# Substitutions in a minibinder against 7,8-dihydroneopterin aldolase

The target was 7,8-dihydroneopterin aldolase from Actinomycetota.

Target sequence: MSTDSITLTGLRVNAHHGLYDFERENGQDFVIDVTVWLDLSGASDSIDRTINYGELAVEVTDAVATNPVDLIETVAERVAAVVLAHEAAERVQVTVHKPEAPIPVPFTDVAVTLTRSRPARVHA

Starting binder: QNFTPEEEAQRRRDRRQIAQLQPMLEHMLRNPPRGASPEEQRRWERLLRLIEENLAELRRAQAQ

The predicted pose of the binder on its target:
Amino acid sequence: MSTDSITLTGLRVNAHHGLYDFERENGQDFVIDVTVWLDLSGASDSIDRTINYGELAVEVTDAVATNPVDLIETVAERVAAVVLAHEAAERVQVTVHKPEAPIPVPFTDVAVTLTRSRPARVHA
Amino acid sequence: QNFTPEEEAQRRRDRRQIAQLQPMLEHMLRNPPRGASPEEQRRWERLLRLIEENLAELRRAQAQ
């Protein structure tokens, strides 16, 4: 497992995820952080040998902006799957922030963080 | 009244929302924020208004 990583921080996306009608109708901003672990030692100043973080940012943003779901856990799983579709990606950590979540107490933020890895190969 | 299966599913979803939102409203009214930042206060007040409006709408829909 590589210790090298690419991090995208603070991707702000307006989307309509949520359980309540006012969330689905009005939408709200979500903030996405992504760290992806990959081997950067072989990049040799070539974008084709790494993950293009500009393309990744667009892919993540598009995945969050569409197809509303109930839970931010589901959004986080979707983002993780988008990142792991890049063959170079070995592991990903996704945080989905929902600062406008309908929580009946004062709070600063609520977020879900998950980590997903490619399955280890089993040697025969 | 006779509702289609789809209308019945929507009415069940609406009743679930009422059941979730009513206790939230009651909690917020009993426990106004103390020591909250201005932003936290604005979010709390906005949520209170959204819940009140949504409950009124959901209850009107149930009465029809």
């Amino acid at each position: 497992m590589s210790t090298d990583s690419i991090t995208l921080t603070g991707l702000r996306v307006n989307a309509h995820h949520g359980l309540y009608d006012f969330e689905r109708e009005n939408g709200q901003d979500f903030v996405i952080d992504v760290t992806v672990w990959l081997d950067l030692s072989g990049a040799s100043d070539s974008i084709d040998r790494t993950i293009n973080y500009g393309e990744l940012a667009v892919e993540v943003t598009d995945a969050v902006a569409t197809n509303p779901v109930d839970l931010i856990e589901t959004v986080a799983e979707r983002v993780a799957a988008v990142v792991l579709a890049h063959e170079a990606a070995e592991r990903v950590q996704v945080t989905v922030h929902k600062p406008e979540a309908p929580i009946p107490v004062p709070f600063t933020d609520v977020a879900v963080t998950l980590t997903r890895s490619r399955p280890a190969r089993v040697h025969a | 009244q006779n509702f289609t299966p789809e209308e019945e599913a929507q009415r069940r979803r609406d009743r679930r929302q009422i059941a979730q939102l009513q206790p939230m409203l009651e909690h917020m009214l009993r426990n106004p924020p103390r020591g909250a930042s201005p932003e936290e206060q604005r979010r709390w007040e906005r949520l209170l208004r959204l819940i009140e409006e949504n409950l009124a709408e959901l209850r009107r829909a149930q009465a029809q």

All structures and outcomes here were predicted by computation, and none was measured experimentally.

## Q to W at position 17, H to L at position 27

In the binder's first helix, Q17 lay against target Y20 and hydrogen-bonded to the side chain and backbone of target D21, while H27 touched target P104. Substituting both greatly reduced predicted binding, and the starting design remained the incumbent. No reliable pose emerged to separate their effects.

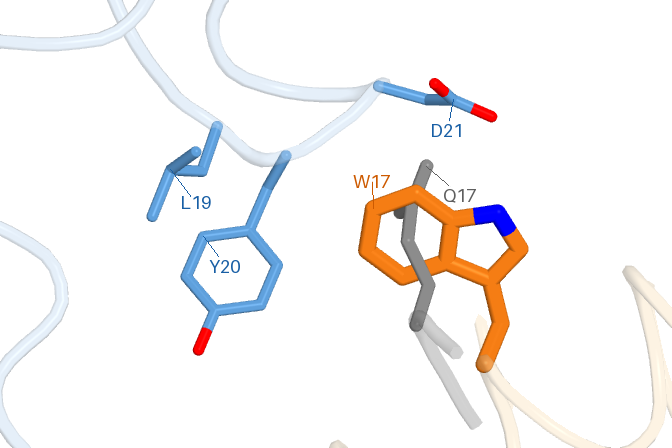
Q to W at position 17 beside target L19, Y20 and D21, with the old side chain gray, the new orange and target residues blue. The close-ups each come from a single predicted structure, whose polar contacts are dashed; the text goes by what most predictions agree on, which may be fewer bonds.

## Q to V at position 17, R to K at position 46

This variant replaced Q17 along with R46, which formed a salt bridge from the second helix to target E100. The model expected diminished binding. V17 kept the packing on target Y20 without the hydrogen bonds, K46 found no steady partner, and binder E40 loosened its hold on target F107 and T108. Either substitution could have been responsible.

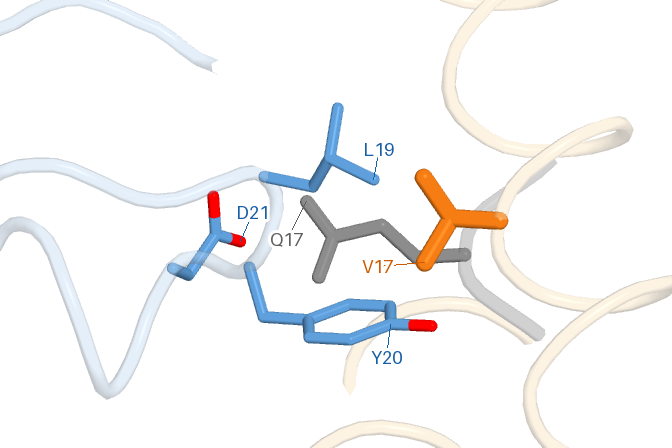
Q to V at position 17, with target L19, Y20 and D21.

## Q to H at position 17, R to Y at position 43

Binder R43, replaced here alongside Q17, paired with target E100 and hydrogen-bonded to the target backbone at P99 and T108. With these substitutions, predicted affinity fell sharply. The binder could not be placed with confidence, perhaps because both helices had lost polar anchors.

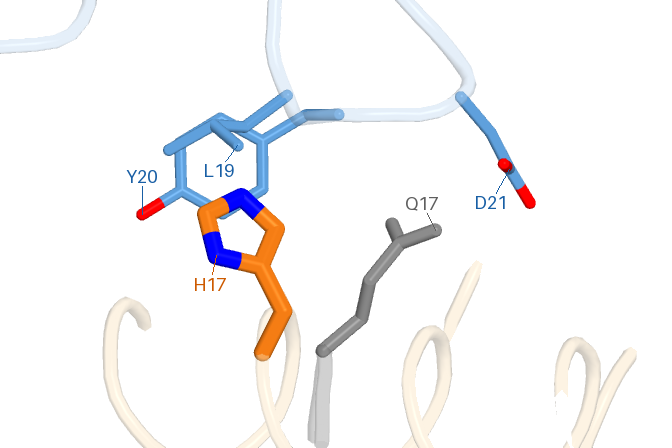
Q to H at position 17, overlaid on the earlier pose, with target L19, Y20 and D21.

## H to L at position 27, N to M at position 54

Binder H27 rested on target P104, and binder N54 on target F22. Making both nonpolar was a large downgrade to modelled binding. The pose was too uncertain to show why.

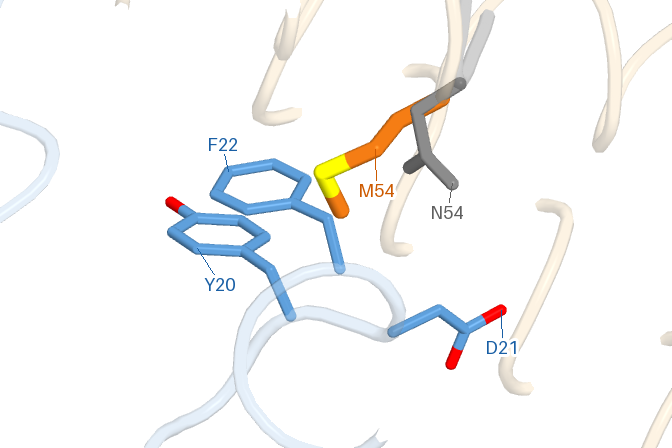
N to M at position 54, overlaid on the earlier pose, with target Y20, D21 and F22.

## E to L at position 40

Binder E40 touched target F107 and hydrogen-bonded to target T108. The leucine variant was a far weaker predicted hit than the incumbent. It had no dependable pose, possibly because leucine's side chain cannot form those bonds.

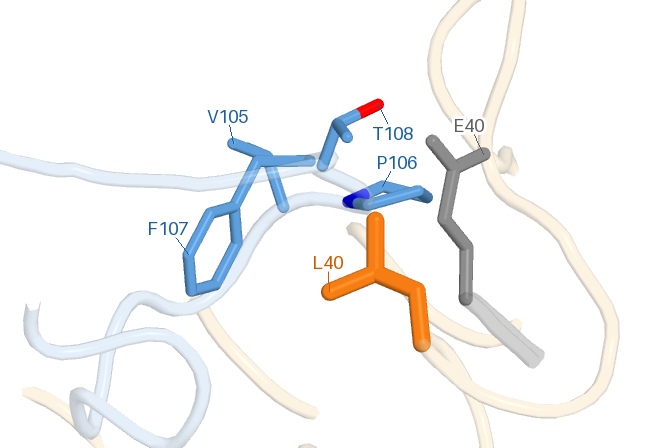
E to L at position 40, overlaid on the earlier pose, with target V105 through T108.

## D to N at position 14

Binder D14 sat near the similarly negative target D21. The substitution did essentially nothing to predicted binding and was not kept. N14 made no steady contact, which suggested that the repulsion it removed had cost little.

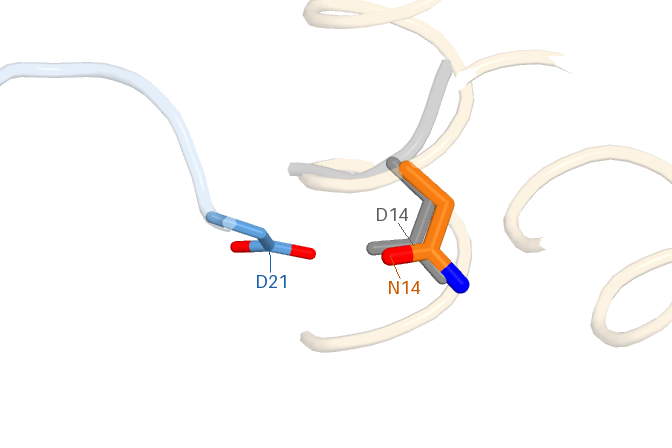
D to N at position 14, with target D21.

## P to V at position 33, W to L at position 44

P33, in the binder's loop, touched target P106, and binder W44 covered target V105 and P106. Given these substitutions, the model expected greatly diminished binding. No clear pose formed; a looser loop or the missing aromatic face could have been the cause.

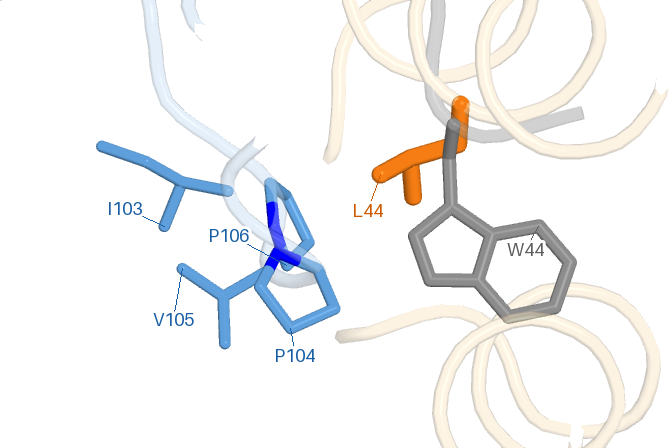
W to L at position 44, with target I103 through P106.

## L to Y at position 21, L to R at position 47

Binder L21 met target Y20 and F22, while binder L47 nestled against target F22, P102 and I103. With both leucines replaced, computed affinity fell steeply. The placement was unreliable, but larger, more polar side chains plausibly suited this hydrophobic patch poorly.

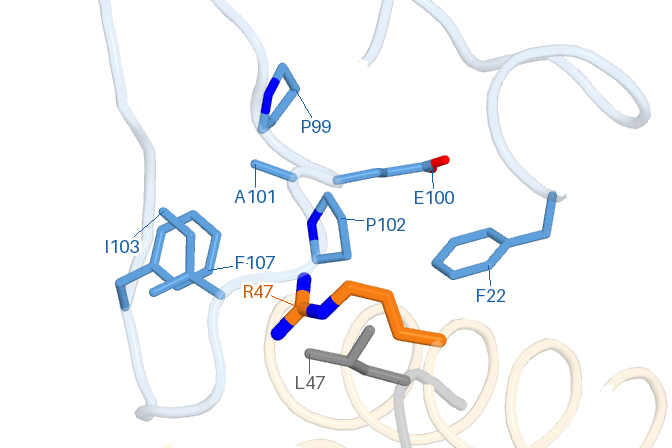
L to R at position 47, with target F22, P99 through I103, and F107.

## D to L at position 14, L to R at position 58

Binder D14 lay near target D21, which binder L58 only grazed. The pair amounted to a major downgrade in predicted binding. Without a credible pose, the contacts offered no explanation.

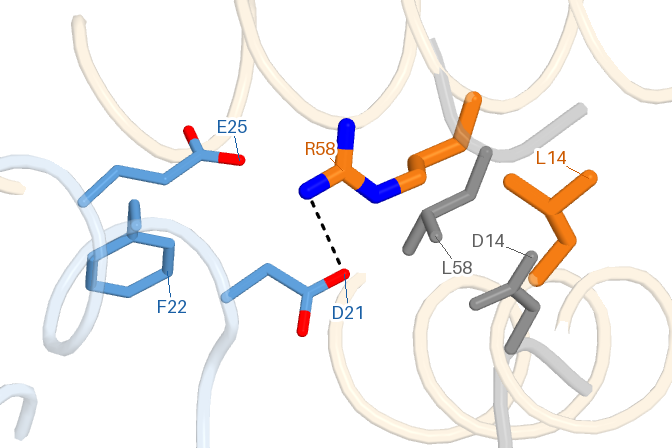
D to L at position 14 and L to R at position 58, with target D21, F22 and E25.

## R to V at position 46

Binder R46, the salt-bridge partner of target E100, was now replaced alone. The variant was modelled as a much weaker hit than the incumbent, with no settled pose. The lost charge pairing probably mattered, though valine's poor fit to helices may have contributed.

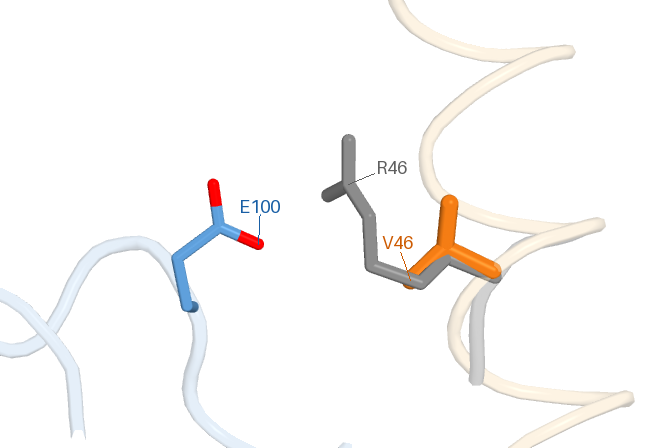
R to V at position 46, overlaid on the earlier pose, with target E100.

## L to Y at position 47

Binder L47 sat among target F22, P102 and I103. Tyrosine greatly reduced predicted binding and left the pose in doubt. Its ring and hydroxyl may have been too bulky or polar for that space.

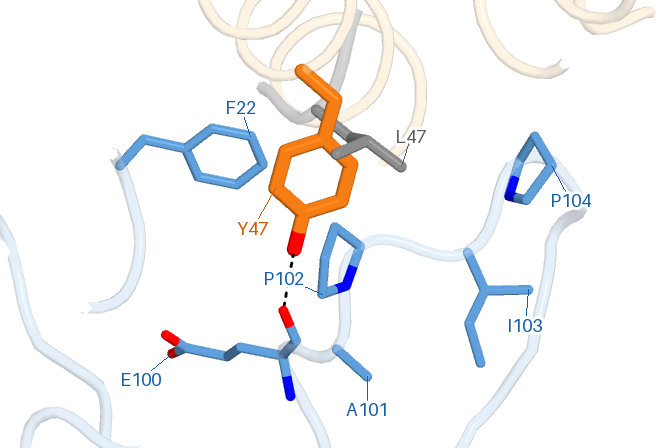
L to Y at position 47, with target F22 and E100 through P104.

## Q to L at position 17

This substitution isolated binder Q17, with its packing on target Y20 and hydrogen bonds to target D21. The model expected diminished binding. L17 retained only the packing; binder N54 gained a hydrogen bond to target D21, but binder R43 and W44 lost packing on target P99 and V105, respectively. Every variant lacking Q17 fared worse, suggesting that its amide mattered.

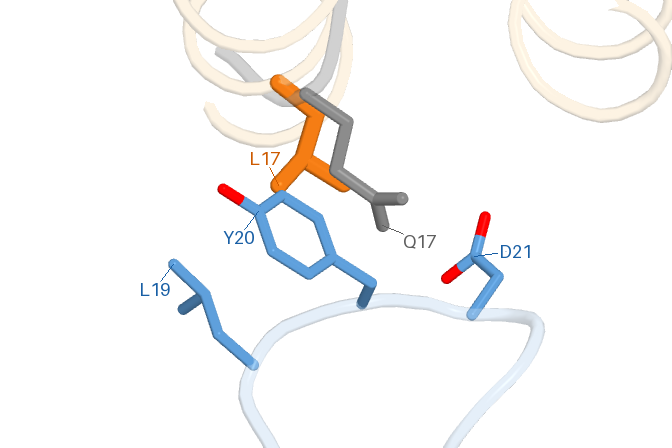
Q to L at position 17, with target L19, Y20 and D21.

## M to S at position 24

Binder M24 leaned on target P104. With serine introduced, predicted affinity dropped sharply. No trustworthy pose remained, and serine was probably too short and polar to cover the proline ring.

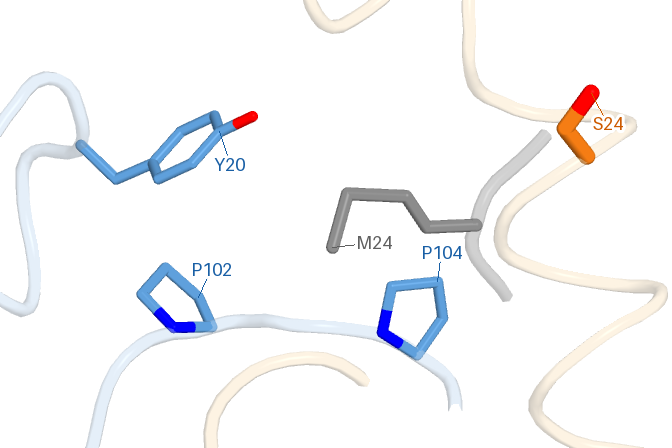
M to S at position 24, overlaid on the earlier pose, with target Y20, P102 and P104.

## R to Y at position 43, N to K at position 54

Binder R43 engaged target P99, E100 and T108, and binder N54 touched target F22. Replacing them was a severe downgrade to computed binding, and the pose was unresolved. Both variants with Y43 fared badly, although neither isolated it.

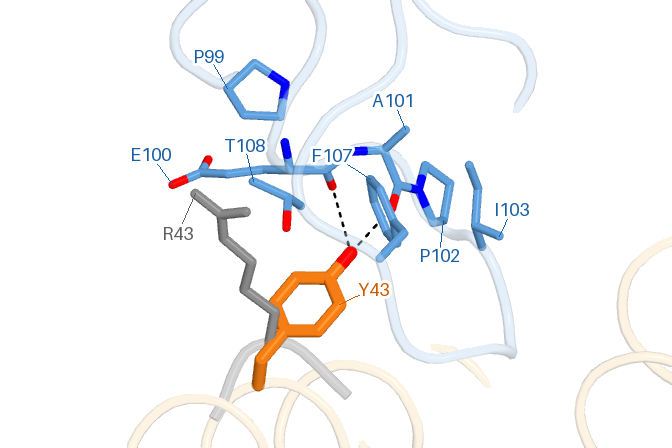
R to Y at position 43, with target P99 through I103, F107 and T108.

## H to Y at position 27, N to Q at position 54

In the incumbent, still the starting design, H27 touched target P104 and N54 touched target F22. This variant was a stronger predicted hit and became the new incumbent.

Y27 spanned target P104 and V105, while Q54 lay against target D21 and F22 and hydrogen-bonded to the F22 backbone. Binder R13 gained a salt bridge to target D70 and a hydrogen bond to the backbone of target L19, though it also approached the positive target R24. Binder P33 and A36 lost their packing on target P106, as did binder E40 on target F107. A broader ring and a longer amide may each have improved reach, but neither could be credited alone.

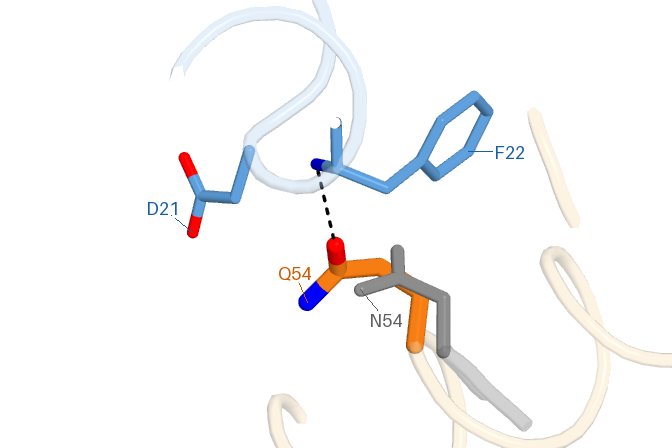
N to Q at position 54, with target D21 and F22.

## R to T at position 16

Binder R16 had no steady partner on the target. Threonine improved predicted binding and joined Y27 and Q54 in the incumbent. T16 merely brushed target L19, so the contacts did not explain the gain.

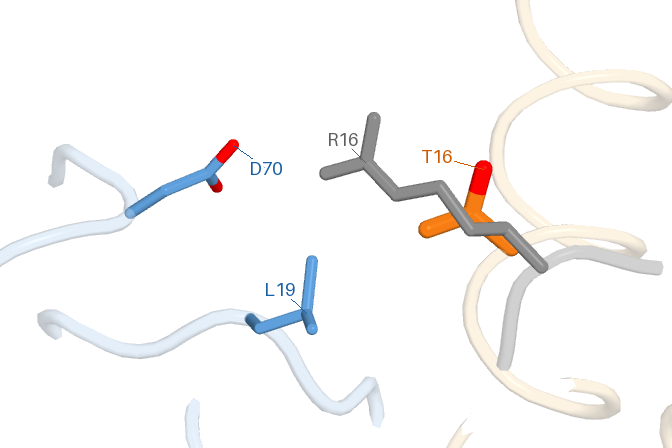
R to T at position 16, with target L19 and D70.

## M to Y at position 24, R to F at position 43

Binder M24 still touched target P104, while binder R43 now lay on target F107 and hydrogen-bonded to the target backbone at A101 and I103. Given aromatic rings at both positions, the model expected far poorer binding. The pose was indeterminate; crowding at 24 or lost hydrogen bonds at 43 were possible causes.

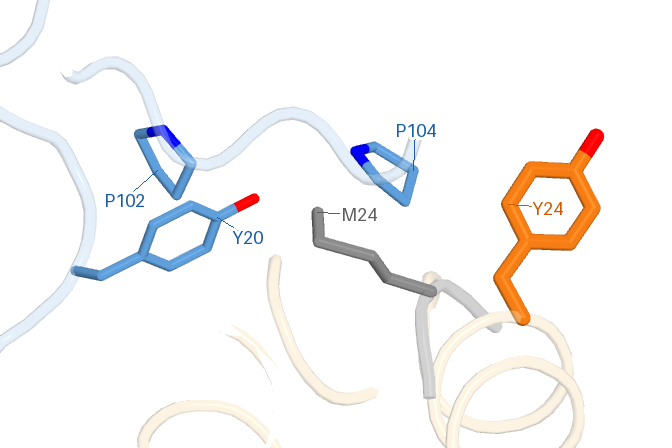
M to Y at position 24, overlaid on the earlier pose, with target Y20, P102 and P104.

## L to D at position 50

Binder L50 pressed against target F22. With aspartate introduced, modelled affinity fell heavily. D50 still touched F22, and binder P33, A36 and E40 regained their earlier packing. The likely cost was drawing a charge out of water against a nonpolar ring.

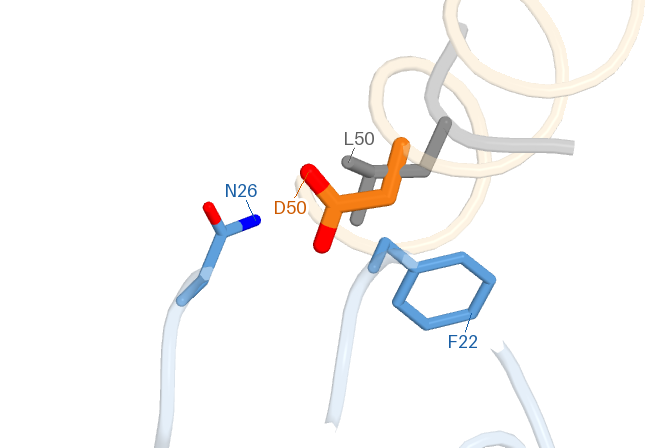
L to D at position 50, with target F22 and N26.

## E to W at position 39, E to Q at position 40

Binder E39 had no stable target contact, and E40 by now only skimmed target P106. The pair was a downgrade to predicted binding and was not kept. W39 grazed target P99, E100, F107 and T108, and Q40 hydrogen-bonded to the F107 backbone. Packing returned at target P106 and E100, but binder R13 lost its bonds to target L19 and D70, which may have outweighed those gains.

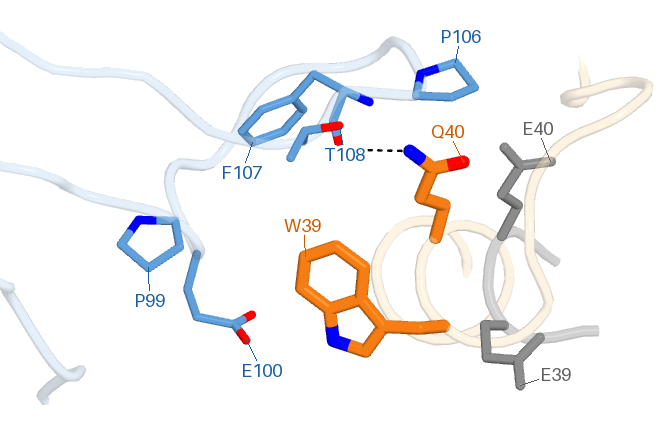
E to W at position 39 and E to Q at position 40, with target P99, E100 and P106 through T108.

## The final design and the target's preferences

The best design carried R to T at position 16, H to Y at position 27 and N to Q at position 54. It was predicted to bind far better than the start, with a confidently modelled interface.

Final binder: QNFTPEEEAQRRRDRTQIAQLQPMLEYMLRNPPRGASPEEQRRWERLLRLIEEQLAELRRAQAQ

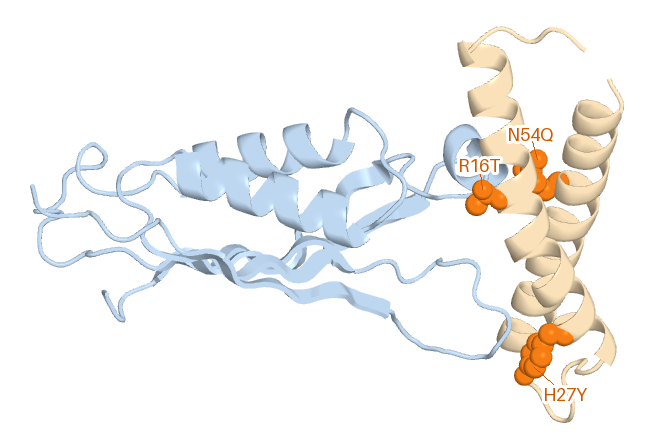
The final complex, with the target pale blue, the binder pale orange and side chains that differ from the start as orange spheres.

The predictions favored nonpolar cover for target Y20, F22, P102 and P104, supplied by binder L21, L50, L47, M24 and M28. Around it, they favored hydrogen-bonding side chains: binder Q17 at target D21, binder R43 along the target backbone, and binder R13 at target L19 and D70. Binder Y27 and Q54 were favored as a pair, and T16 for reasons that remained unclear.

They disfavored nonpolar replacements at binder position 17, serine at 24, tyrosine or arginine at 47, and a negative charge at 50. Nonpolar substitutions for binder E40 and R46 were also costly in the starting design, although neither residue held a steady contact in the final one.